# Mutating a minibinder against a Schistocerca trypsin-1-like protein

The starting design is a 67-residue minibinder: MIKVKPEEIGFYINGEYNPQNYVSPEEVELTLKSVKYQVDNLYDDYDGVENIEIRVGDDLFAFIPAE

Its target is a trypsin-1-like protein from Schistocerca, possibly a single domain: NQGLPIFIALYLLTKSSTGARPGEETDCSSMTMRVLRVLPLLCLMAASSALPHGARIVNGSDASIEDYPWMAVIQYRSDIKCSGTIISDTWVLTNAACVQKFEPTDYWVRVGTADRTSGGLLYNVTRNEYNHKFSSKKRDYDVGAVQIDGTFTFTDSVQPITLSTEAPPDGALVTAMGWGTLWNGGYPAEVLQAVYLYVVNWDECSEVDIYSGKLTERQFCAGWSGGGKGTCGRDKGGPAVLNGVQVGITSWSNGCAMPGYPSIFTSIVQVRDWITETTGV

Predicted starting complex, target first:
Amino acid sequence: NQGLPIFIALYLLTKSSTGARPGEETDCSSMTMRVLRVLPLLCLMAASSALPHGARIVNGSDASIEDYPWMAVIQYRSDIKCSGTIISDTWVLTNAACVQKFEPTDYWVRVGTADRTSGGLLYNVTRNEYNHKFSSKKRDYDVGAVQIDGTFTFTDSVQPITLSTEAPPDGALVTAMGWGTLWNGGYPAEVLQAVYLYVVNWDECSEVDIYSGKLTERQFCAGWSGGGKGTCGRDKGGPAVLNGVQVGITSWSNGCAMPGYPSIFTSIVQVRDWITETTGV
Amino acid sequence: MIKVKPEEIGFYINGEYNPQNYVSPEEVELTLKSVKYQVDNLYDDYDGVENIEIRVGDDLFAFIPAE
């Protein structure tokens, strides 16, 4: 504490030649800082079994692959990169950002299991495609697809999902699913999670401060007005499902499950022509 | 490993704040390994990423320069 480096300047090896000024920008003016040591929570409530911590869609529930047999893990170099959905015997639908920057040979697809780390069937990828109108700045046209080497063998745990021909109506209850993190900066869930989200009126969503000027007609929003349920990191590419058909592809959000900030999805109906042209589906 | 409230975790891309987490009564585990999932995601999703900074409240947790 005598100002010595040992108190963790965290000699992070930086490539930046510019001096970083941490701490100067932070302003928590109106919020009280709650620094609380709650050691007793370590007592483990282990009796309740910590499996629910795998609920990594924020505040979702563990799901079985037989209930959602279209779910696919898209892996980059042996670890989850995105979620996706089987839409034919060779194609998995996902978001553009998932596949934009990498070669097909770096990807694998795991299907037939709710456990992202083991089981099911693993397939090489031979093609990845994305809508070239995709803009990372606006996240517009956030749709992509990967084609596996070979064809899926369909079982009770491996099945394609039908793509919707209609947009979900305002207030509809969609199911989002994936292996994403519970919080920004955490680990992806090991077991598939699912959560119900309400479709938000497009005009209302487009007026949310961070979303204003960024939401497009290729997108819709779903969430809970009070927050606490939503999508998070590595859920991207997974579906929003209504009445057994896929209506959306998880794209982005301001944070994870933040009150007033619903999750944003690529609208299947608004990108359907691209999907058909690319995959034949 | 440190235990933090999710809303205290902030990611900054080239010095610009990236979204936070929901407010939670529970602390969560934050490690350099776990943040790597979001760091990789940010490099994948954005063009022109020169650095990513992770803070917990006002405190620097990690700084990752571009590749």
């Amino acid at each position: 504490n005598q100002g010595l480096p040992i108190f963790i300047a965290l000699y992070l090896l930086t490539k930046s030649s510019t001096g970083a000024r941490p701490g100067e920008e932070t302003d928590c003016s109106s919020m009280t800082m709650r620094v609380l040591r709650v050691l007793p929570l370590l007592c483990l409530m282990a009796a309740s079994s910590a499996l629910p911590h795998g609920a990594r869609i924020v505040n979702g529930s563990d799901a079985s692959i037989e209930d959602y047999p279209w779910m696919a893990v898209i892996q980059y170099r042996s670890d989850i990169k995105c979620s996706g959905t089987i839409i034919s015997d060779t194609w998995v639908l996902t978001n553009a950002a998932c596949v934009q920057k990498f070669e097909p040979t770096d990807y694998w697809v795991r299907v037939g299991t709710a456990d992202r780390t083991s089981g099911g069937l693993l397939y090489n990828v031979t093609r990845n495609e994305y809508n070239h109108k995709f803009s990372s700045k606006k996240r517009d046209y956030d749709v992509g697809a990967v084609q596996i080497d070979g064809t899926f063998t369909f079982t009770d745990s491996v099945q394609p999902i039908t793509l919707s021909t209609e947009a979900p109506p305002d207030g509809a209850l969609v199911t989002a699913m994936g292996w994403g993190t519970l919080w920004n900066g955490g680990y992806p869930a090991e077991v598939l999670q699912a959560v119900y989200l309400y479709v938000v009126n497009w005009d209302e969503c487009s007026e949310v401060d961070i979303y204003s000027g960024k939401l497009t007609e290729r997108q819709f929003c779903a969430g809970w007005s009070g927050g606490g349920k939503g999508t998070c990191g590595r859920d991207k590419g997974g579906p929003a499902v209504l009445n057994g058909v896929q209506v959306g592809i998880t794209s982005w959000s301001n944070g994870c499950a933040m009150p007033g900030y619903p999750s944003i999805f690529t609208s299947i109906v608004q990108v359907r022509d691209w999907i058909t042209e690319t995959t034949g589906v | 490993m440190i235990k933090v409230k999710p809303e205290e975790i902030g990611f900054y891309i080239n010095g610009e704040y990236n979204p936070q987490n929901y407010v939670s009564p529970e602390e969560v585990e934050l490690t350099l390994k776990s943040v790597k999932y979001q760091v990789d995601n940010l490099y994948d999703d954005y063009d022109g990423v020169e650095n990513i900074e992770i803070r917990v409240g006002d405190d620097l947790f990690a700084f990752i320069p571009a590749e």

The binder's first helix runs from target Y187 toward the basic target residues K81, R234 and K236. A binder loop, Q20 to Y22, forms backbone hydrogen bonds with target C256 and rests against target W183 and N184. All structures and binding effects here are computed from models rather than measured. Each candidate mutates the incumbent, the best binder so far, and is compared with it.

Candidate 1. Q38N shortens a helix residue that touches and hydrogen-bonds to target N184. This mutation is predicted to weaken affinity and is dropped. The variant cannot be placed reliably, but the shorter side chain may lack the necessary reach.

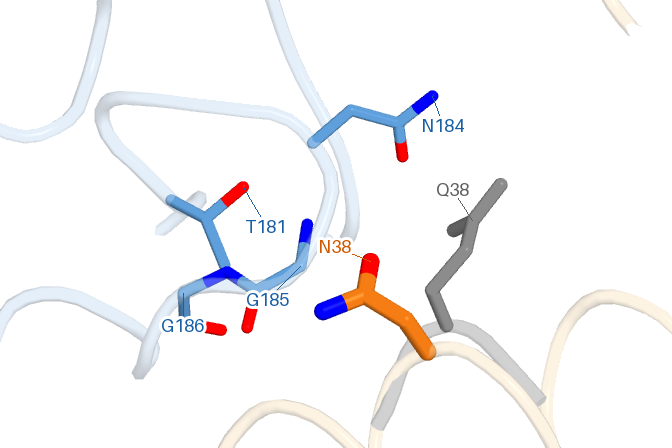
Q38N is overlaid on the earlier pose, with the old side chain gray, the new one orange, and target N184, G185 and G186 blue. Only one of the repeated predictions is pictured each time, with dashes for its possible hydrogen bonds; the description keeps to bonds found in a majority of the models.

Candidate 2. K33H+Y37F changes two helix residues lying against target Y187; Y37 also touches target P188 and R234 and hydrogen-bonds to target D79. If tested, the pair should come out behind the incumbent, which stays. The new pose is uncertain. Losing the tyrosine hydroxyl could matter, but so could replacing the lysine.

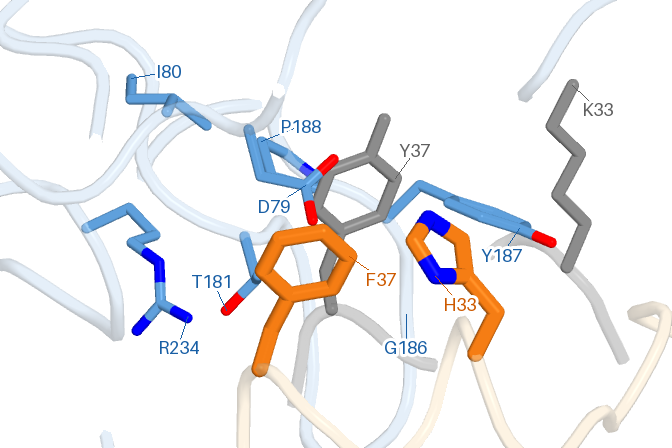
K33H+Y37F is shown with target D79, Y187, P188 and R234.

Candidate 3. N41D puts a charge on a helix residue that hydrogen-bonds to target K236. Swapping in aspartate is expected to make a stronger binder, and it becomes the incumbent. In a shifted pose, D41 forms salt bridges with target R234 and K236, while binder D45 gains one with target R139. A carboxylate probably complements this basic patch better than a neutral amide.

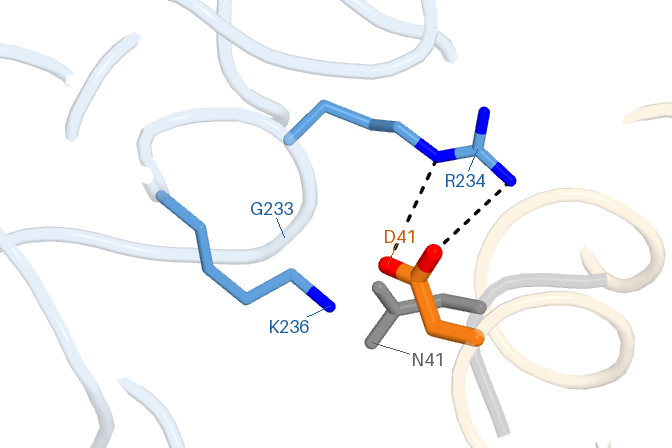
N41D is shown with target G233, R234 and K236.

Candidate 4. P19A+D45E alters a strand proline resting on target N254 and a helix aspartate paired with target R139 and K236. Predicted binding improves, and both mutations carry forward. As the binder resettles, A19 only grazes the target, and E45 keeps the K236 salt bridge while making a backbone hydrogen bond to target S136. Binder Q20 and Y46 gain hydrogen bonds to target C256 and R139, respectively, and binder V23 meets target P259. Either mutation could permit this fit.

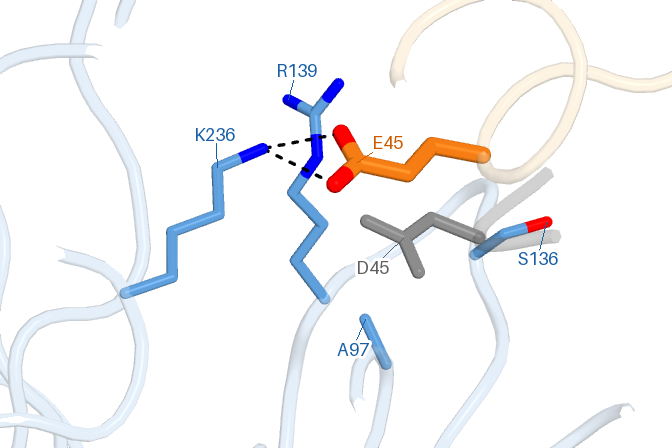
D45E is shown with target A97, S136, R139 and K236.

Candidate 5. N21F+Y46F removes polar groups from two loops. N21 lies against target W183 and N184, hydrogen-bonding to the latter's backbone, and Y46 hydrogen-bonds to target R139. The pair is predicted to weaken affinity greatly and is discarded. No dependable pose emerges, so lost hydrogen bonding is only a possible cause.

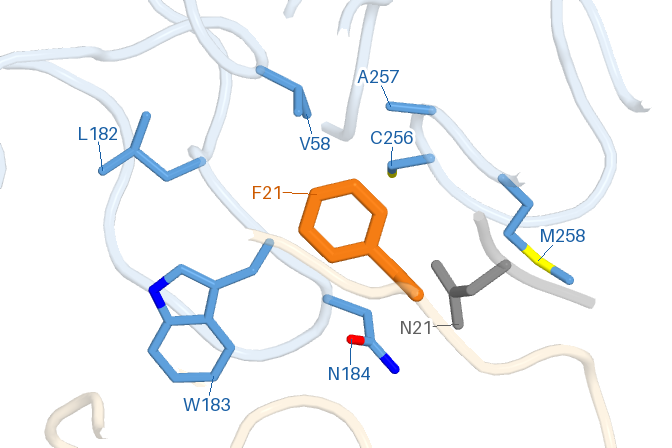
N21F is shown with target W183, N184, C256 and M258.

Candidate 6. K3R+E45L changes a strand lysine with no lasting target contact and the helix glutamate that engages target S136 and K236. In a test, this candidate should trail the incumbent, so it is set aside. The binder shifts, with L45 against target F134, S136 and R139. That packing probably fails to repay the lost salt bridge, though K3R may contribute.

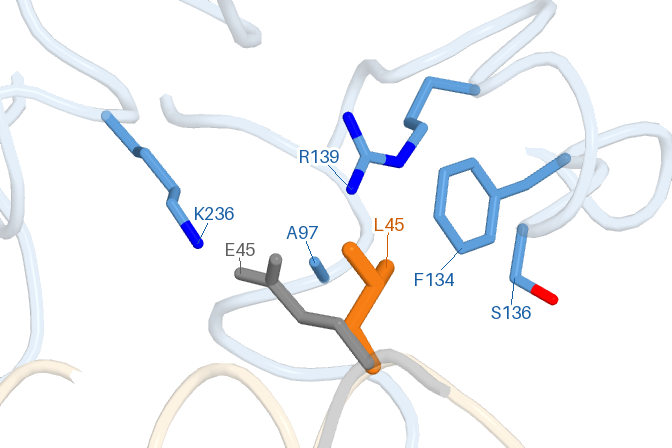
E45L is shown with target F134, S136, R139 and K236.

Candidate 7. K3R+F11M combines the same lysine mutation with replacement of a strand phenylalanine covering target N184 and G185. Swapping these in is expected to leave a weaker binder, and neither is kept. Neither new residue holds a target contact, and the altered pose loses backbone hydrogen bonds to target C256 and W183. The ring may help seat the binder, although its effect is not isolated.

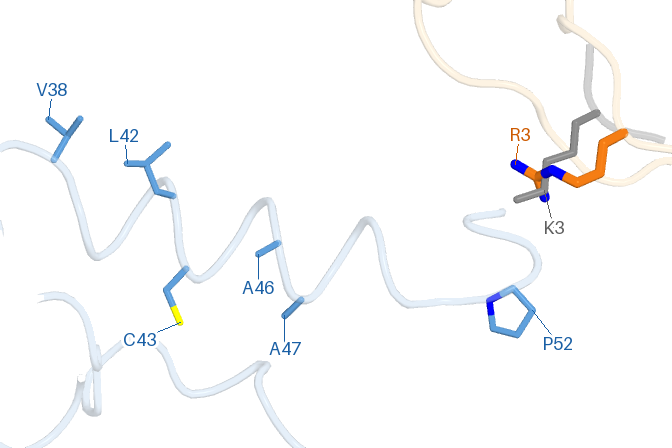
K3R is shown with target V38, L42, C43 and A46.

Candidate 8. L30I+Q38E changes a strand leucine touching target G185 and the helix glutamine touching target N184. Computed binding improves, making this the incumbent. I30 still meets G185, E38 only brushes N184, and the shifted pose costs binder V35 its backbone hydrogen bond with G185. These contacts do not explain the gain.

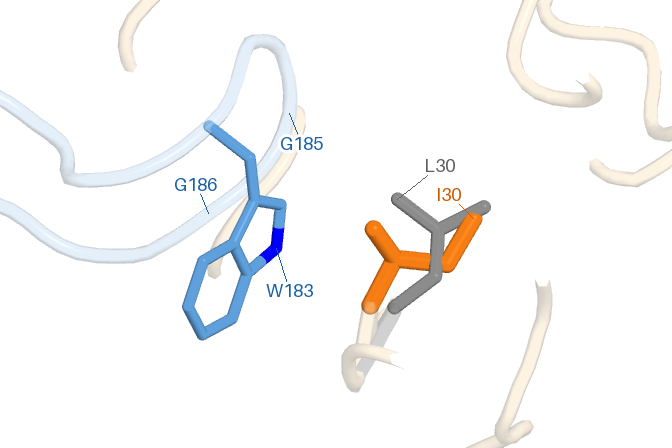
L30I is shown with target W183, G185 and G186, the old binder overlaid on the new pose.

Candidate 9. L42M+E45A changes two helix positions. L42 has no stable partner, whereas E45 now contacts target A97 and S136 and forms salt bridges with target R139 and K236. The pair lowers predicted affinity and is dropped. In the new pose, M42 remains unengaged and A45 scarcely reaches S136 and R139, suggesting that the missing carboxylate matters.

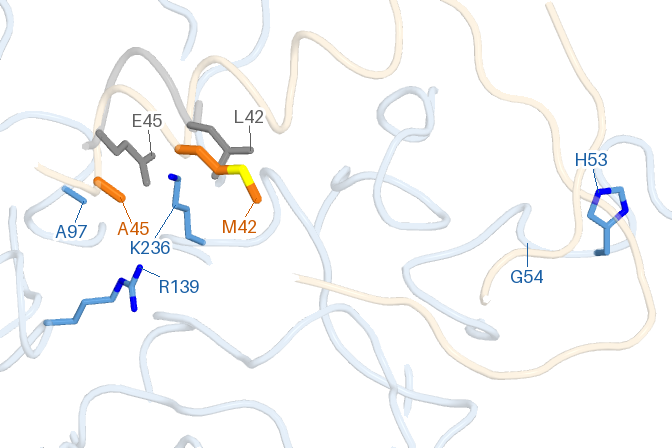
L42M+E45A is shown with target A97, R139 and K236.

Candidate 10. N21F alone replaces the loop asparagine held against target W183 and N184. If tested, it should fall far behind the incumbent, which stays. F21 merely skims target C256 and M258, and the displaced loop loses contacts through binder Q20, Y22 and V23. The small amide apparently anchors this loop in a way that a bulky ring cannot.

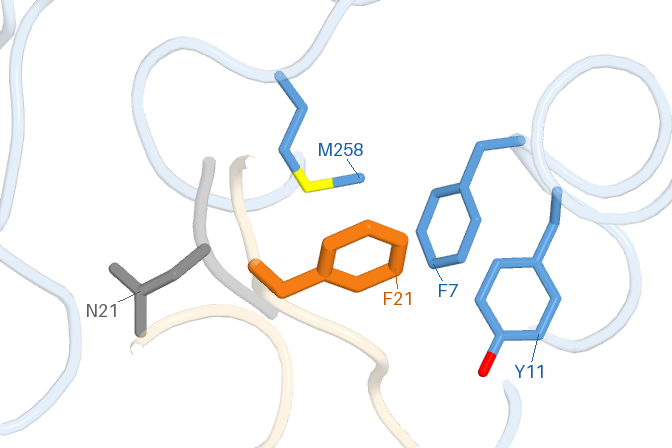
N21F is shown with target F7, Y11 and M258, the old binder overlaid on the new pose.

Candidate 11. A19P+D59P puts prolines into two strands, where A19 lightly touches target N184 and G255 and D59 has no regular partner. Swapping them in should leave a much weaker binder, so both are rejected. P19 regains target N254, but the pose changes and contacts with target M258 and P259 disappear. Proline restricts the backbone and lacks an amide hydrogen, so either strand might be distorted.

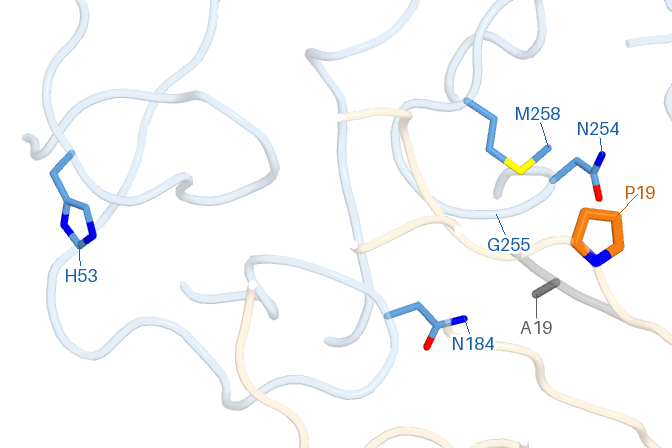
A19P is shown with target N184, N254, G255 and M258.

Candidate 12. N18M replaces a strand residue that just reaches target N254. Modelled binding is impaired, and N18 stays. M18 finds no steady partner; as the pose moves, binder V35 regains its hydrogen bond with target G185 and binder D41 loses packing against target R234. These mixed changes offer no clear explanation.

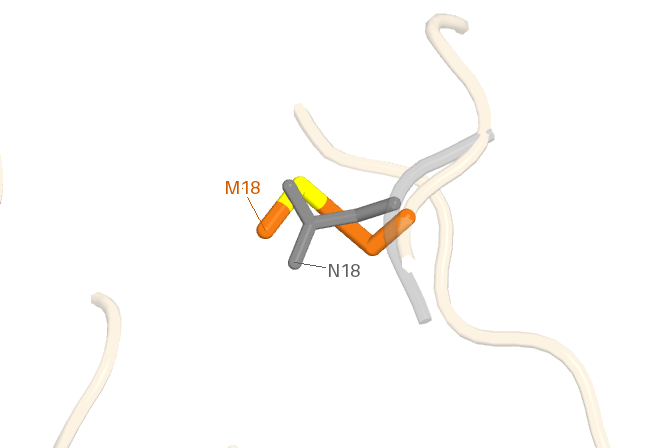
N18M is shown with the old binder overlaid on the new pose and no target residue near enough to draw.

Candidate 13. N21G+Y22V trims the loop asparagine bonded to target N184 and the tyrosine lying against target V58, W183 and A257. The pair is predicted to weaken affinity sharply and is discarded. In the shifted pose, V22 keeps the backbone hydrogen bond with target C256, but G21 makes only glancing contacts and neither reaches W183. Backbone pairing alone seems insufficient.

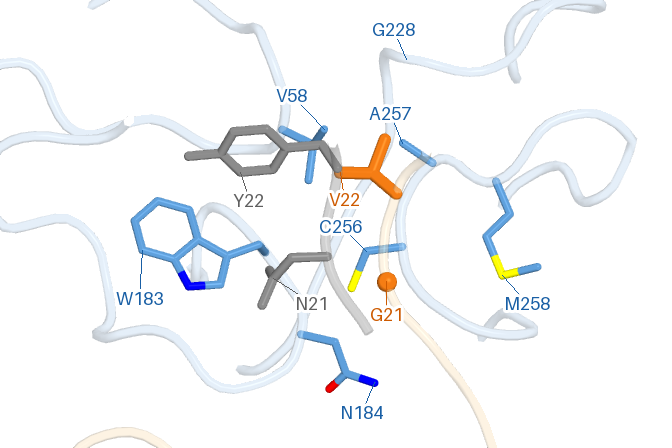
N21G+Y22V is shown with target V58, W183, N184 and C256.

Candidate 14. D44I+D59E changes the unengaged strand residue D59 and a helix aspartate that forms a salt bridge with target K81, makes a backbone hydrogen bond to target K101 and touches target F102. If tested, the pair should finish far behind the incumbent, which is retained. The pose is unreliable, but isoleucine cannot form the salt bridge, a plausible cost.

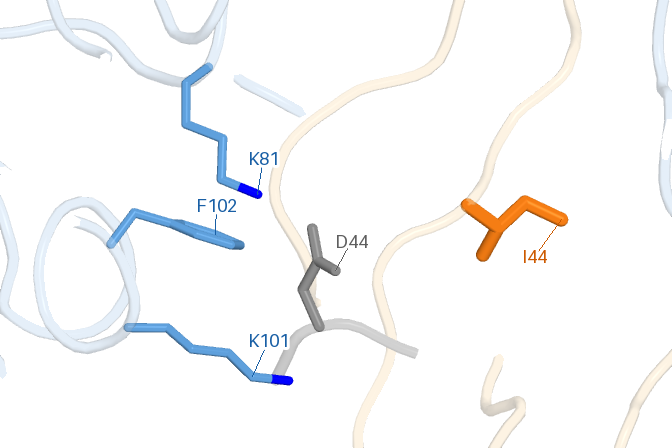
D44I is overlaid on the earlier pose with target K81, K101 and F102.

Candidate 15. Y22R+L60M replaces the loop tyrosine on target V58, W183 and A257, along with a strand leucine lacking stable contacts. These swaps are expected to give a far weaker binder and are dropped. The pose moves, M60 grazes target Y11, and several packing contacts vanish. R22 lies near target R34, so charge repulsion may compound the loss of the ring.

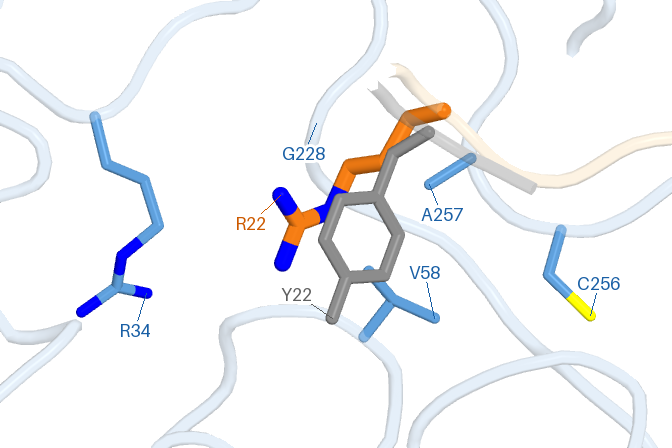
Y22R is shown with target R34, V58 and G228, the old binder overlaid on the new pose.

Candidate 16. D59E alone lengthens the strand aspartate that has no steady partner. Predicted binding is essentially unchanged, and the incumbent stays. E59 also remains unengaged despite a shift in pose, which points to D44I as the damaging mutation in candidate 14.

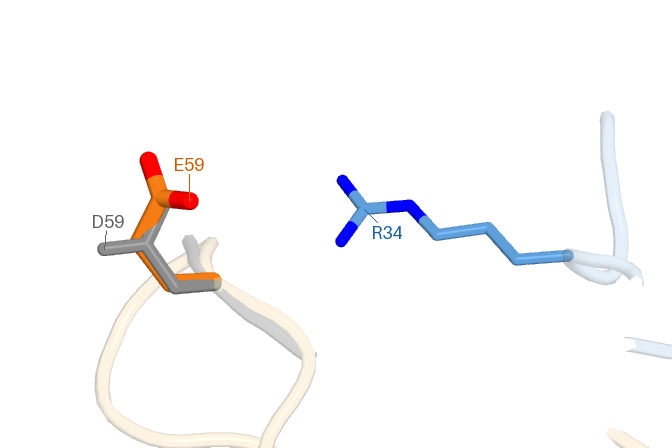
D59E is shown with target R34, the old binder overlaid on the new pose.

Candidate 17. E45H replaces the helix glutamate paired with target R139 and K236. It is predicted to reduce affinity and is not kept. H45 touches the same target residues without forming salt bridges, and the shifted pose breaks one between binder D41 and target K81. As with leucine and alanine, the missing negative charge is the likely cause.

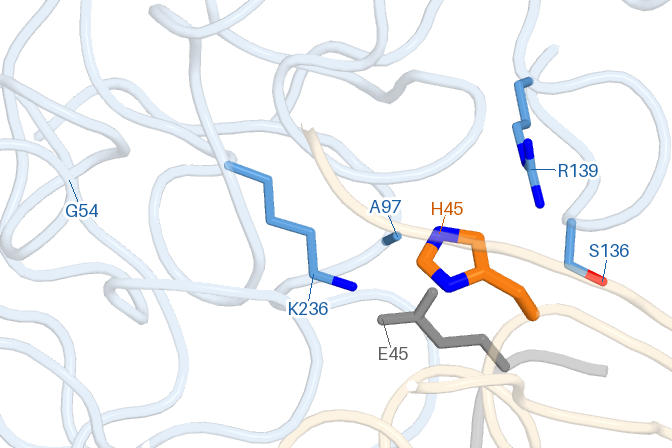
E45H is shown with target A97, S136, R139 and K236.

The best design is candidate 8, carrying P19A+L30I+Q38E+N41D+D45E. Its interface is modelled with confidence, and it is predicted to bind far better than the starting design.

Its sequence is: MIKVKPEEIGFYINGEYNAQNYVSPEEVEITLKSVKYEVDDLYDEYDGVENIEIRVGDDLFAFIPAE

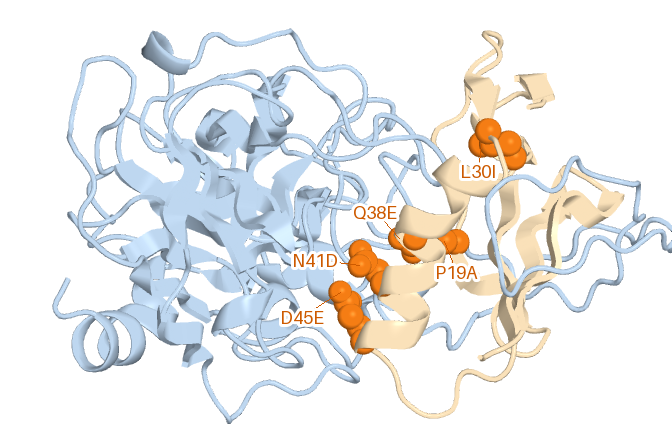
The final complex shows the target in pale blue and the binder in pale orange, with mutated side chains as orange spheres.

The predictions favor an acidic helix face, with binder D41, D44 and E45 meeting target K81, R139, R234 and K236. They also favor a small amide at binder position 21, bonded to target N184, and probably an aromatic ring at 22, within a loop whose backbone pairs with target C256. Binder F11, K33 and Y37 appear worth keeping, although the evidence comes from paired mutations, as it does for A19, I30 and E38. The models disfavor removing the charge at binder position 44 or 45, putting a bulky ring at 21, shortening 38 or placing methionine at 18. Less certainly, they also argue against a positive charge at 22 and against adding prolines to the strands.